How does a helical protein grip a surface that is part oil and part salt? The site in question, on the large ribosomal subunit protein bL9 from an unclassified gammaproteobacterium, sets aromatic rings among lysines, an arginine, glutamates and small polar groups. A binder must cover the rings while compensating each polar group for the water it displaces.

The target sequence is: MDIILLEKIENLGNIGDKVSVKSGFARNYLIPKGKATVANEQNLLDFEHQRVGLEEKAAKLLKIAEDRASIIKDTTLIIKANIGAEGKLFGSVGTPDIIEFCNSIDFKVTKSEIRMPNGPIKTAGEHQIDFYFHADVSISVKVIIEASNDPQSVDFNPLDISDSDSSSEDIDEN

Our starting binder, a minibinder of 78 residues, is: GPEEEERIFREFMEALEKKDFDEVYDLIFEYFGDEDEKELEKLLGALLLVEQAEDEEEMKEFKKEFRQEVMELLRERQ

Modelled complex:
Amino acid sequence: MDIILLEKIENLGNIGDKVSVKSGFARNYLIPKGKATVANEQNLLDFEHQRVGLEEKAAKLLKIAEDRASIIKDTTLIIKANIGAEGKLFGSVGTPDIIEFCNSIDFKVTKSEIRMPNGPIKTAGEHQIDFYFHADVSISVKVIIEASNDPQSVDFNPLDISDSDSSSEDIDEN
Amino acid sequence: GPEEEERIFREFMEALEKKDFDEVYDLIFEYFGDEDEKELEKLLGALLLVEQAEDEEEMKEFKKEFRQEVMELLRERQ
Repeated sequence: MDIILLEKIENLGNIGDKVSVKSGFARNYLIPKGKATVANEQNLLDFEHQRVGLEEKAAKLLKIAEDRASIIKDTTLIIKANIGAEGKLFGSVGTPDIIEFCNSIDFKVTKSEIRMPNGPIKTAGEHQIDFYFHADVSISVKVIIEASNDPQSVDFNPLDISDSDSSSEDIDEN
Repeated sequence: GPEEEERIFREFMEALEKKDFDEVYDLIFEYFGDEDEKELEKLLGALLLVEQAEDEEEMKEFKKEFRQEVMELLRERQ
């Protein structure tokens, strides 16, 4: 199915591009969400009338995404987790943990903006994740998983005590 | 339940192995059509990478990402 993009779509094309996609993608998502229109003569003419306005909005969104990326790009995320034998975590570090860290440094990010190419992190040490702020703006950021089960830690939470706003929590659900 | 999650996951993987991307899109909207737009965008973006992969190594990498996104959404529904 041939469509005209009304915004930049990651891995597909730019504003005004005529692209061919699977019908289910266009009819269930791109067209209803206003991200594309069917590629016919009338719709091409309509697009040309609004092209400059769409391009100006796209440039503003790109600039916002670039500014967000520049804030976080040199940050190393340090996440403390309970580490068992051989550096394996008792659970995993996923997108909620990344969001929690970012919130602690006043950097708002959503689940859909986080990409974990190897899935949830299950081992201690150095890892990489990706932030996707815009179709043209993605960055890799380092994540270091450190032990929080230091016996001398003042704020340690052993496996048998609460680590939430509840009074007791034995094991978190995965 | 976990048995249903495994069945749905197998449906996705079988369609993906056959490179029947029309079926993969149909499965996405059948099982995840009511998801938040940002979550759906993330899943659809991962599928576009698989569809557009240029070689076997790239295809394997993108399939891994797509599988992970499907699993993540299935767990959240449980």

Every structure and binding effect here comes from a model, and none is an experimental finding. Each variant makes a single substitution in the binder and is compared with the reference, the best design up to that point.

Does Phe29→Ile, in the binder's second helix, reduce binding to the target?

Prediction: Yes, it reduces it. The phenylalanine rests against the target's Asn28 and Tyr29, whereas with isoleucine the model cannot place the binder reliably. Both side chains are hydrophobic, so the broad, flat shape of the ring probably matters. We keep the starting design.

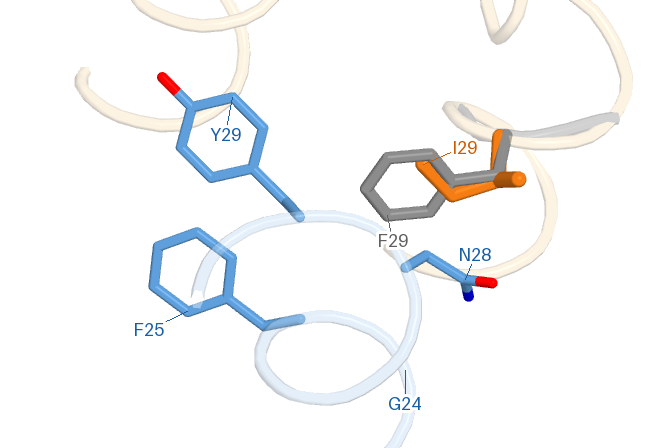
Phe29→Ile overlaid on the reference pose near target Phe25, Asn28 and Tyr29, with the old side chain gray, the new one orange and target residues blue. These views use one predicted model apiece and draw its polar contacts as dashes; the discussion ignores those that don't recur across predictions.

Would Leu48→Ser, in the third helix, hurt how this binder sticks?

Prediction: Yes, it should hurt. Leucine lies against the ring of target Phe25, and the serine variant has no dependable docking position. A small polar side chain presumably leaves that ring poorly covered, so leucine stays.

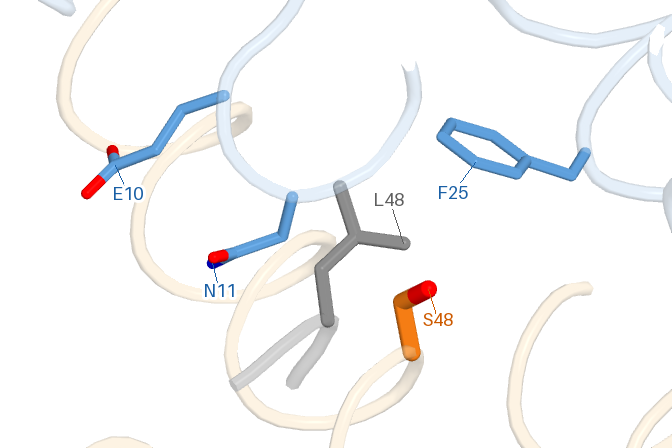
Leu48→Ser with target Glu10, Asn11 and Phe25.

Does the Tyr25→Phe variant, altered in the second helix, bind more tightly or more loosely than the reference?

Prediction: More loosely. The binder's tyrosine contacts target Lys22 and Phe25, and removing just its hydroxyl leaves the pose uncertain. That hydroxyl shows no hydrogen bond to the target, so the contacts do not explain the loss. We retain tyrosine.

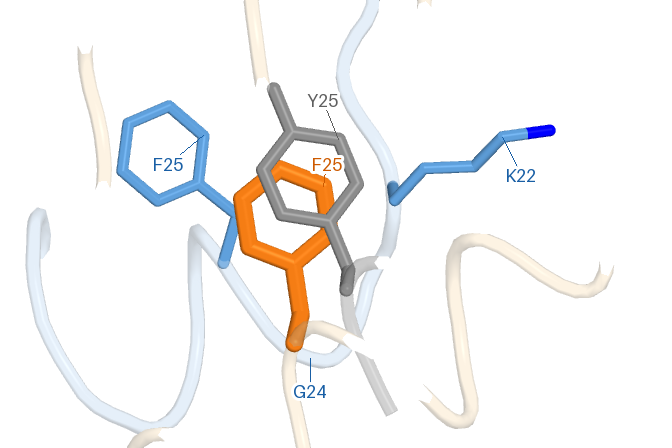
Tyr25→Phe with target Lys22, Gly24 and Phe25.

Does Glu61→Asp, in the fourth helix, reduce the binder's affinity?

Prediction: No, it leaves it about as it is. Neither acid holds a lasting contact with the target. Elsewhere, binder Glu41 picks up a hydrogen bond to target Tyr132, without evident benefit. The reference is unchanged.

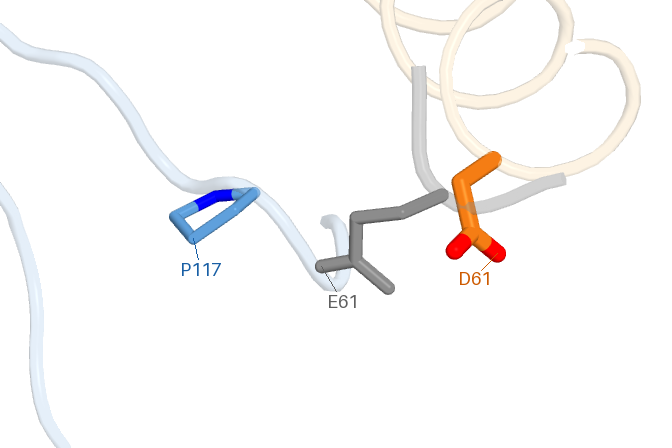
Glu61→Asp with target Pro117.

Does Lys42→Asn, in the third helix, reduce binding?

Prediction: Yes, it does. Lysine lies against target Arg115, and with asparagine no convincing pose emerges. Lysine and arginine are both positive, but lysine also offers a long hydrocarbon stem, which the shorter asparagine probably cannot replace. Lysine stays.

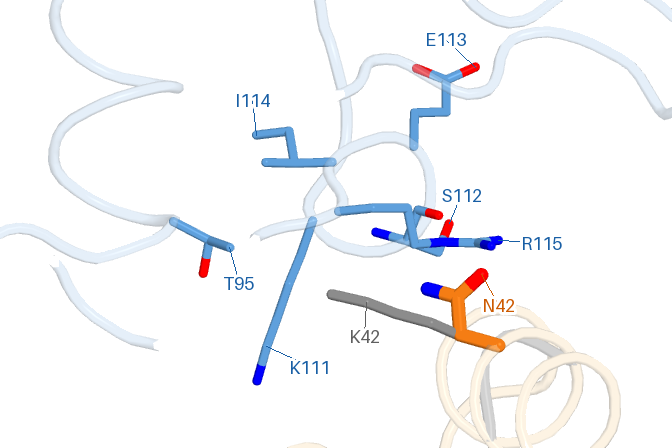
Lys42→Asn overlaid on the reference pose, with target Ser112, Glu113 and Arg115.

Would Leu44→Glu, in the same helix, hurt the binder's hold?

Prediction: Yes, severely. Leucine touches both Phe25 and Tyr29 of the target, while the glutamate variant cannot be docked with any assurance. The likely reason is the cost of stripping water from a carboxylate and pressing it against aromatic rings. We discard it.

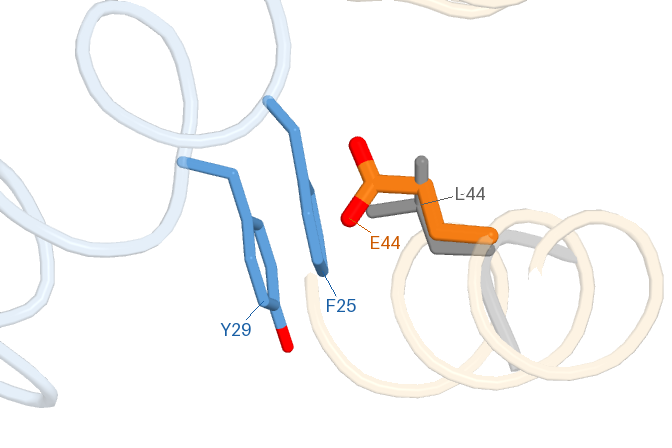
Leu44→Glu overlaid on the reference pose, with target Phe25 and Tyr29.

Does the Glu41→Asp variant, also altered in the third helix, bind more tightly or more loosely?

Prediction: More tightly than the reference. Glutamate only grazes target Tyr29, but aspartate forms a hydrogen bond to it, and the backbone of binder Glu37 gains one to the same residue. The charge is unchanged, so the shorter side chain seems to position its carboxylate better. This variant becomes the reference.

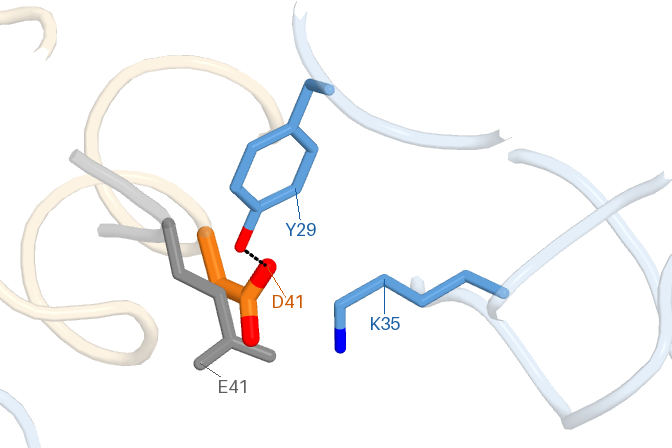
Glu41→Asp with target Tyr29 and Lys35.

Does Tyr25→Pro, back in the second helix, reduce the binder's affinity?

Prediction: Yes, it reduces it greatly. The ring that meets target Lys22 and Phe25 is gone, and the binder's placement becomes unreliable. Proline also lacks the backbone NH that a helix uses for hydrogen bonding, which may be why it fares so badly. Tyrosine remains.

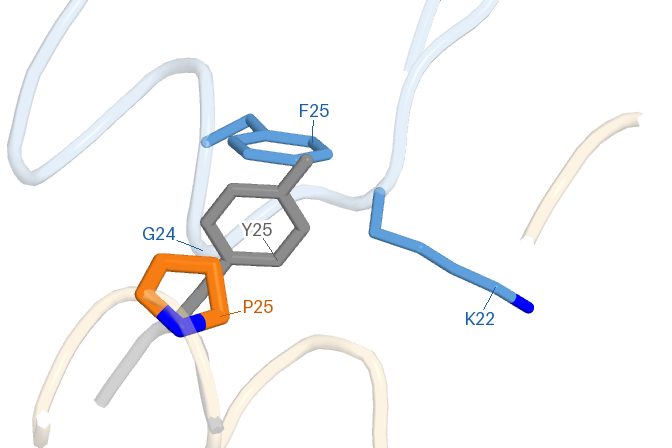
Tyr25→Pro with target Lys22, Gly24 and Phe25.

Does Glu37→Tyr, early in the third helix, reduce binding?

Prediction: Yes, sharply. Glutamate forms a salt bridge with target Lys35, touches Lys33 and hydrogen bonds through its backbone to Tyr29. With tyrosine, the model settles on no trustworthy arrangement. A bulky neutral ring is presumably a poor substitute for an acid beside these lysines, and we leave it behind.

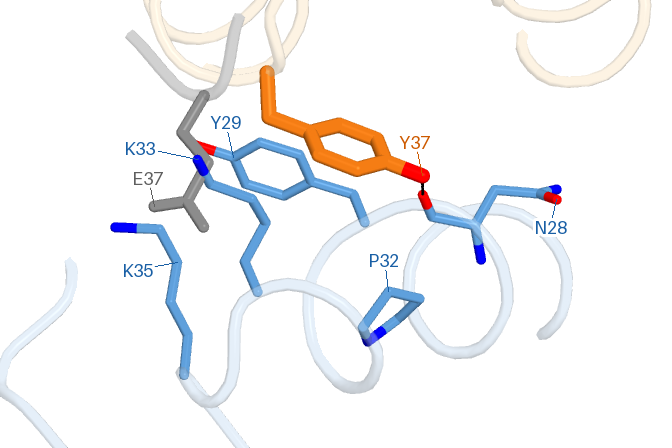
Glu37→Tyr with target Tyr29, Lys33 and Lys35.

Would Gly45→Ser, midway along the third helix, hurt how the binder sticks?

Prediction: No, it should help. Glycine offers only a backbone hydrogen bond to target Asn11. Serine keeps it, adds hydrogen bonds to Glu10 and Asn11, and nestles against Glu10, while binder Lys42 gains contact with target Ser112. A small hydroxyl appears to suit this polar loop. The reference now carries Glu41→Asp + Gly45→Ser.

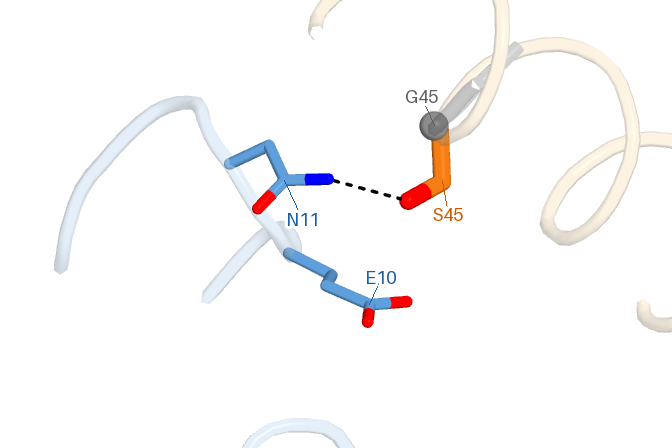
Gly45→Ser with target Glu10 and Asn11.

Does the Phe62→Arg variant, altered in the fourth helix, bind more tightly or more loosely?

Prediction: Neither; it binds about as well. The chemical change is drastic, yet neither side chain engages the target consistently. Binder Lys42 loses contact with target Ser112, and binder Glu76 with target Lys111, at no apparent cost. We keep the reference.

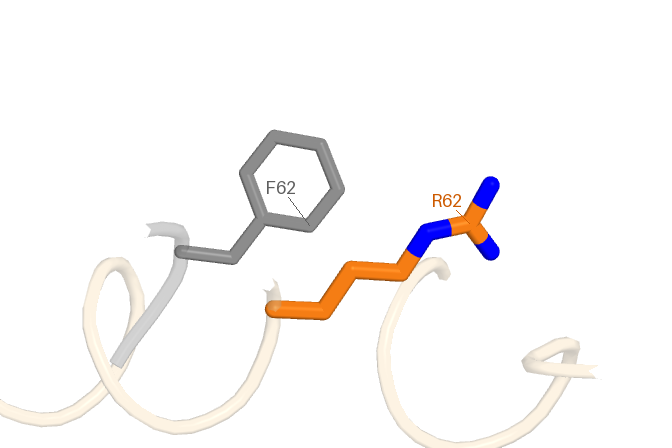
Phe62→Arg, with no target residue near enough to draw.

Does Asp22→Tyr, in the second helix, reduce the binder's affinity?

Prediction: Yes, by a wide margin. Aspartate merely brushes target Lys22, whereas tyrosine lies against it, so the contacts alone do not account for the loss. Removing a negative charge near that lysine may contribute. More contact need not mean a better design, and aspartate stays.

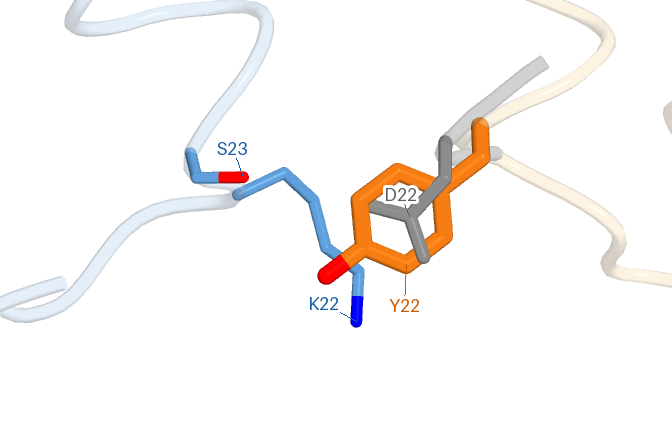
Asp22→Tyr with target Lys22 and Ser23.

Does Glu51→Arg, late in the third helix, reduce binding?

Prediction: Yes, heavily. Glutamate makes only glancing contact with target Lys22, yet arginine leaves the binder without a credible pose. Reversing the charge plausibly turns attraction to that lysine into repulsion, since charges act beyond touching distance. We keep the acid.

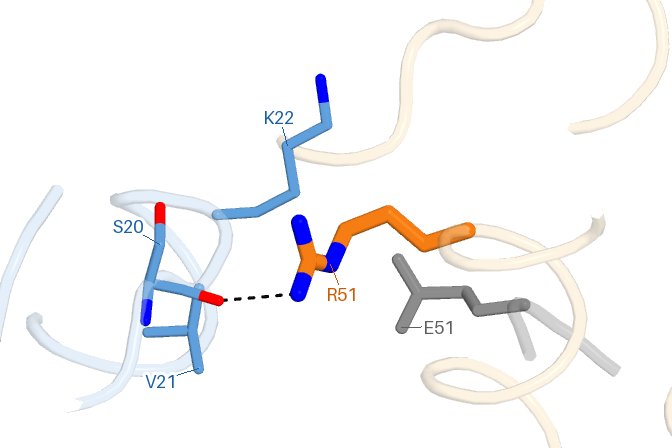
Glu51→Arg with target Ser20, Val21 and Lys22.

Would Glu37→Ile, early in that helix, hurt the binder's grip?

Prediction: Yes, badly. In the current reference, glutamate lies against target Tyr29 and Lys35, with a backbone hydrogen bond to the former and a salt bridge to the latter. Isoleucine yields no secure pose. It differs from tyrosine in shape but likewise lacks charge, which suggests that the carboxylate matters here. Glutamate stays.

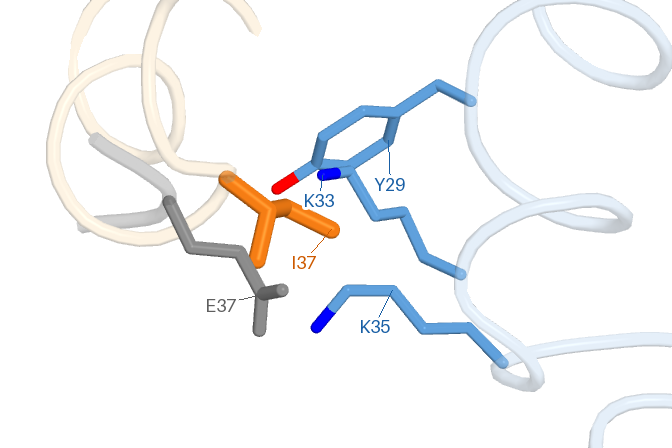
Glu37→Ile overlaid on the reference pose, with target Tyr29, Lys33 and Lys35.

Does the Glu72→Tyr variant, altered in the fourth helix, bind more tightly or more loosely?

Prediction: More tightly. Glutamate scarcely reaches target Lys111, while tyrosine settles against Arg115, and an aromatic ring is a good partner for arginine's flat, positive end.

Other contacts shift too, so the ring may not supply the whole gain. Binder Asp36 now touches and hydrogen bonds to target Ser112, which binder Lys42 leaves. Binder Glu37 trades close packing with target Lys35 for Lys33, and binder Ser45 loses its hydrogen bond to target Glu10. We carry Tyr72 into the reference.

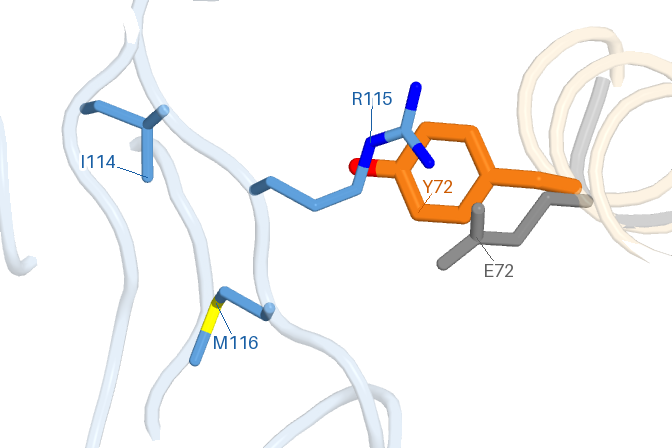
Glu72→Tyr, with the earlier binder overlaid on the new pose, near target Ile114, Arg115 and Met116.

Does Gln52→His, late in the third helix, reduce the binder's affinity?

Prediction: No, it is essentially unchanged. Glutamine hydrogen bonds to the backbone of target Asn11, and histidine keeps no regular contact. Either that bond is worth little, or a new contact between binder Glu51 and target Lys22 compensates. The reference stands.

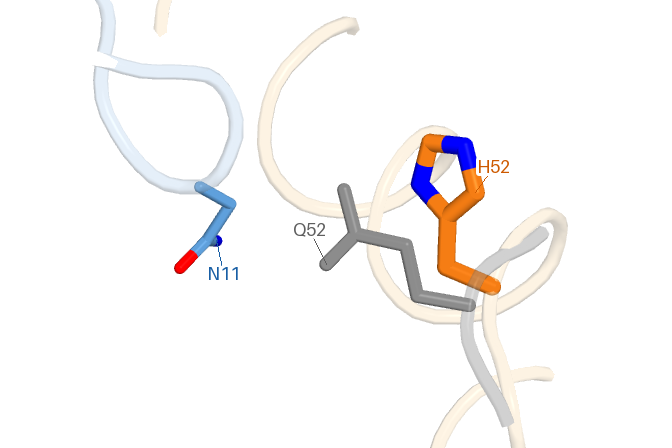
Gln52→His with target Asn11.

Does Tyr72→Asp, in the fourth helix, reduce binding?

Prediction: Yes, it reduces it. Tyrosine's contact with target Arg115 disappears, and aspartate finds no stable partner. Binder Glu69 also loses its salt bridge to Arg115, and binder Lys42 its contact with target Tyr132. With both acids faring worse than tyrosine, this position seems to reward a broad ring over an opposite charge. We keep Tyr72.

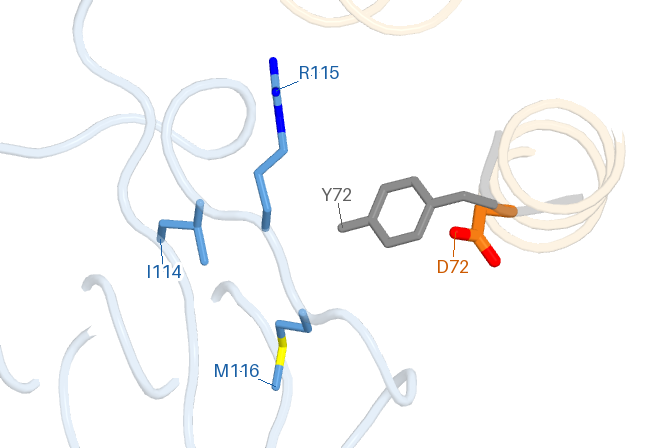
Tyr72→Asp with target Ile114, Arg115 and Met116.

Would Glu69→Pro, a turn away in that helix, hurt how the binder sticks?

Prediction: Yes, it should hurt. Glutamate forms a salt bridge with target Arg115, which proline hardly reaches. Lost charge and a disturbed helix are both plausible causes, and this variant cannot separate them. Glutamate stays.

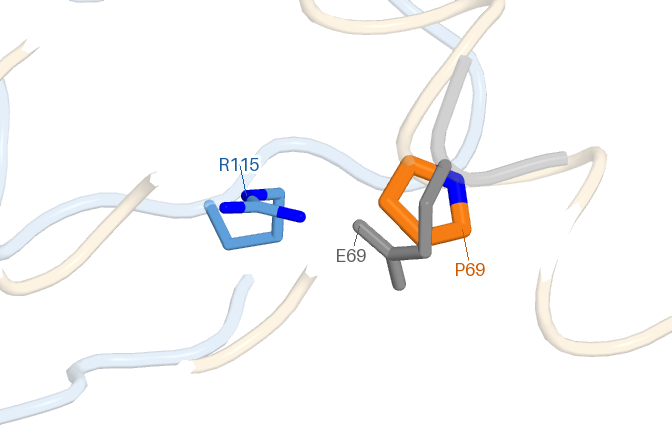
Glu69→Pro with target Arg115.

The best design overall is therefore Glu41→Asp + Gly45→Ser + Glu72→Tyr. It is predicted to bind far better than the starting design, and its interface is modelled with confidence.

Its sequence is: GPEEEERIFREFMEALEKKDFDEVYDLIFEYFGDEDEKELDKLLSALLLVEQAEDEEEMKEFKKEFRQEVMYLLRERQ

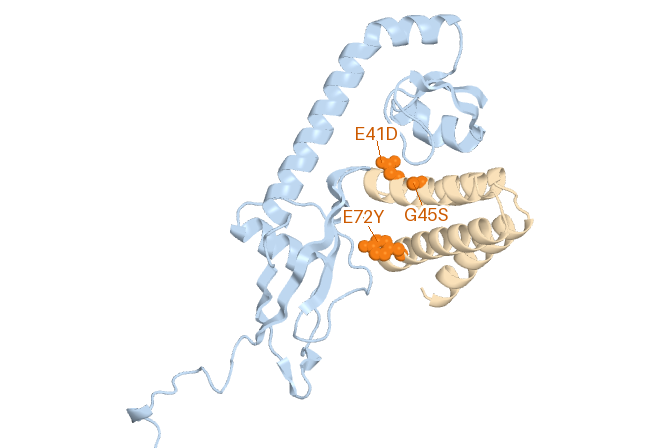
The final complex, with the target pale blue, the binder pale orange and the side chains that differ from the start as orange spheres.

So what does this target want from a binder? The predictions favor a hydrophobic core over the target's Phe25 and Tyr29, supplied by the binder's Tyr25, Phe29, Leu44 and Leu48. Around it, they favor well-placed polar groups on the binder: a short acid at 41 for target Tyr29 and Lys35, a small hydroxyl at 45 for target Asn11, glutamate at 37 for target Lys33 and Lys35, and acids at 22 and 51 near target Lys22. Around target Arg115, they favor an aromatic ring at binder position 72, glutamate at 69 and the long lysine at 42.

Binder positions 52, 61 and 62 tolerate the substitutions tried. The predictions argue against putting charge or small polar groups into the core, trimming its rings, replacing the acids that face the target's lysines with neutral or positive residues, and placing proline at helical contact positions.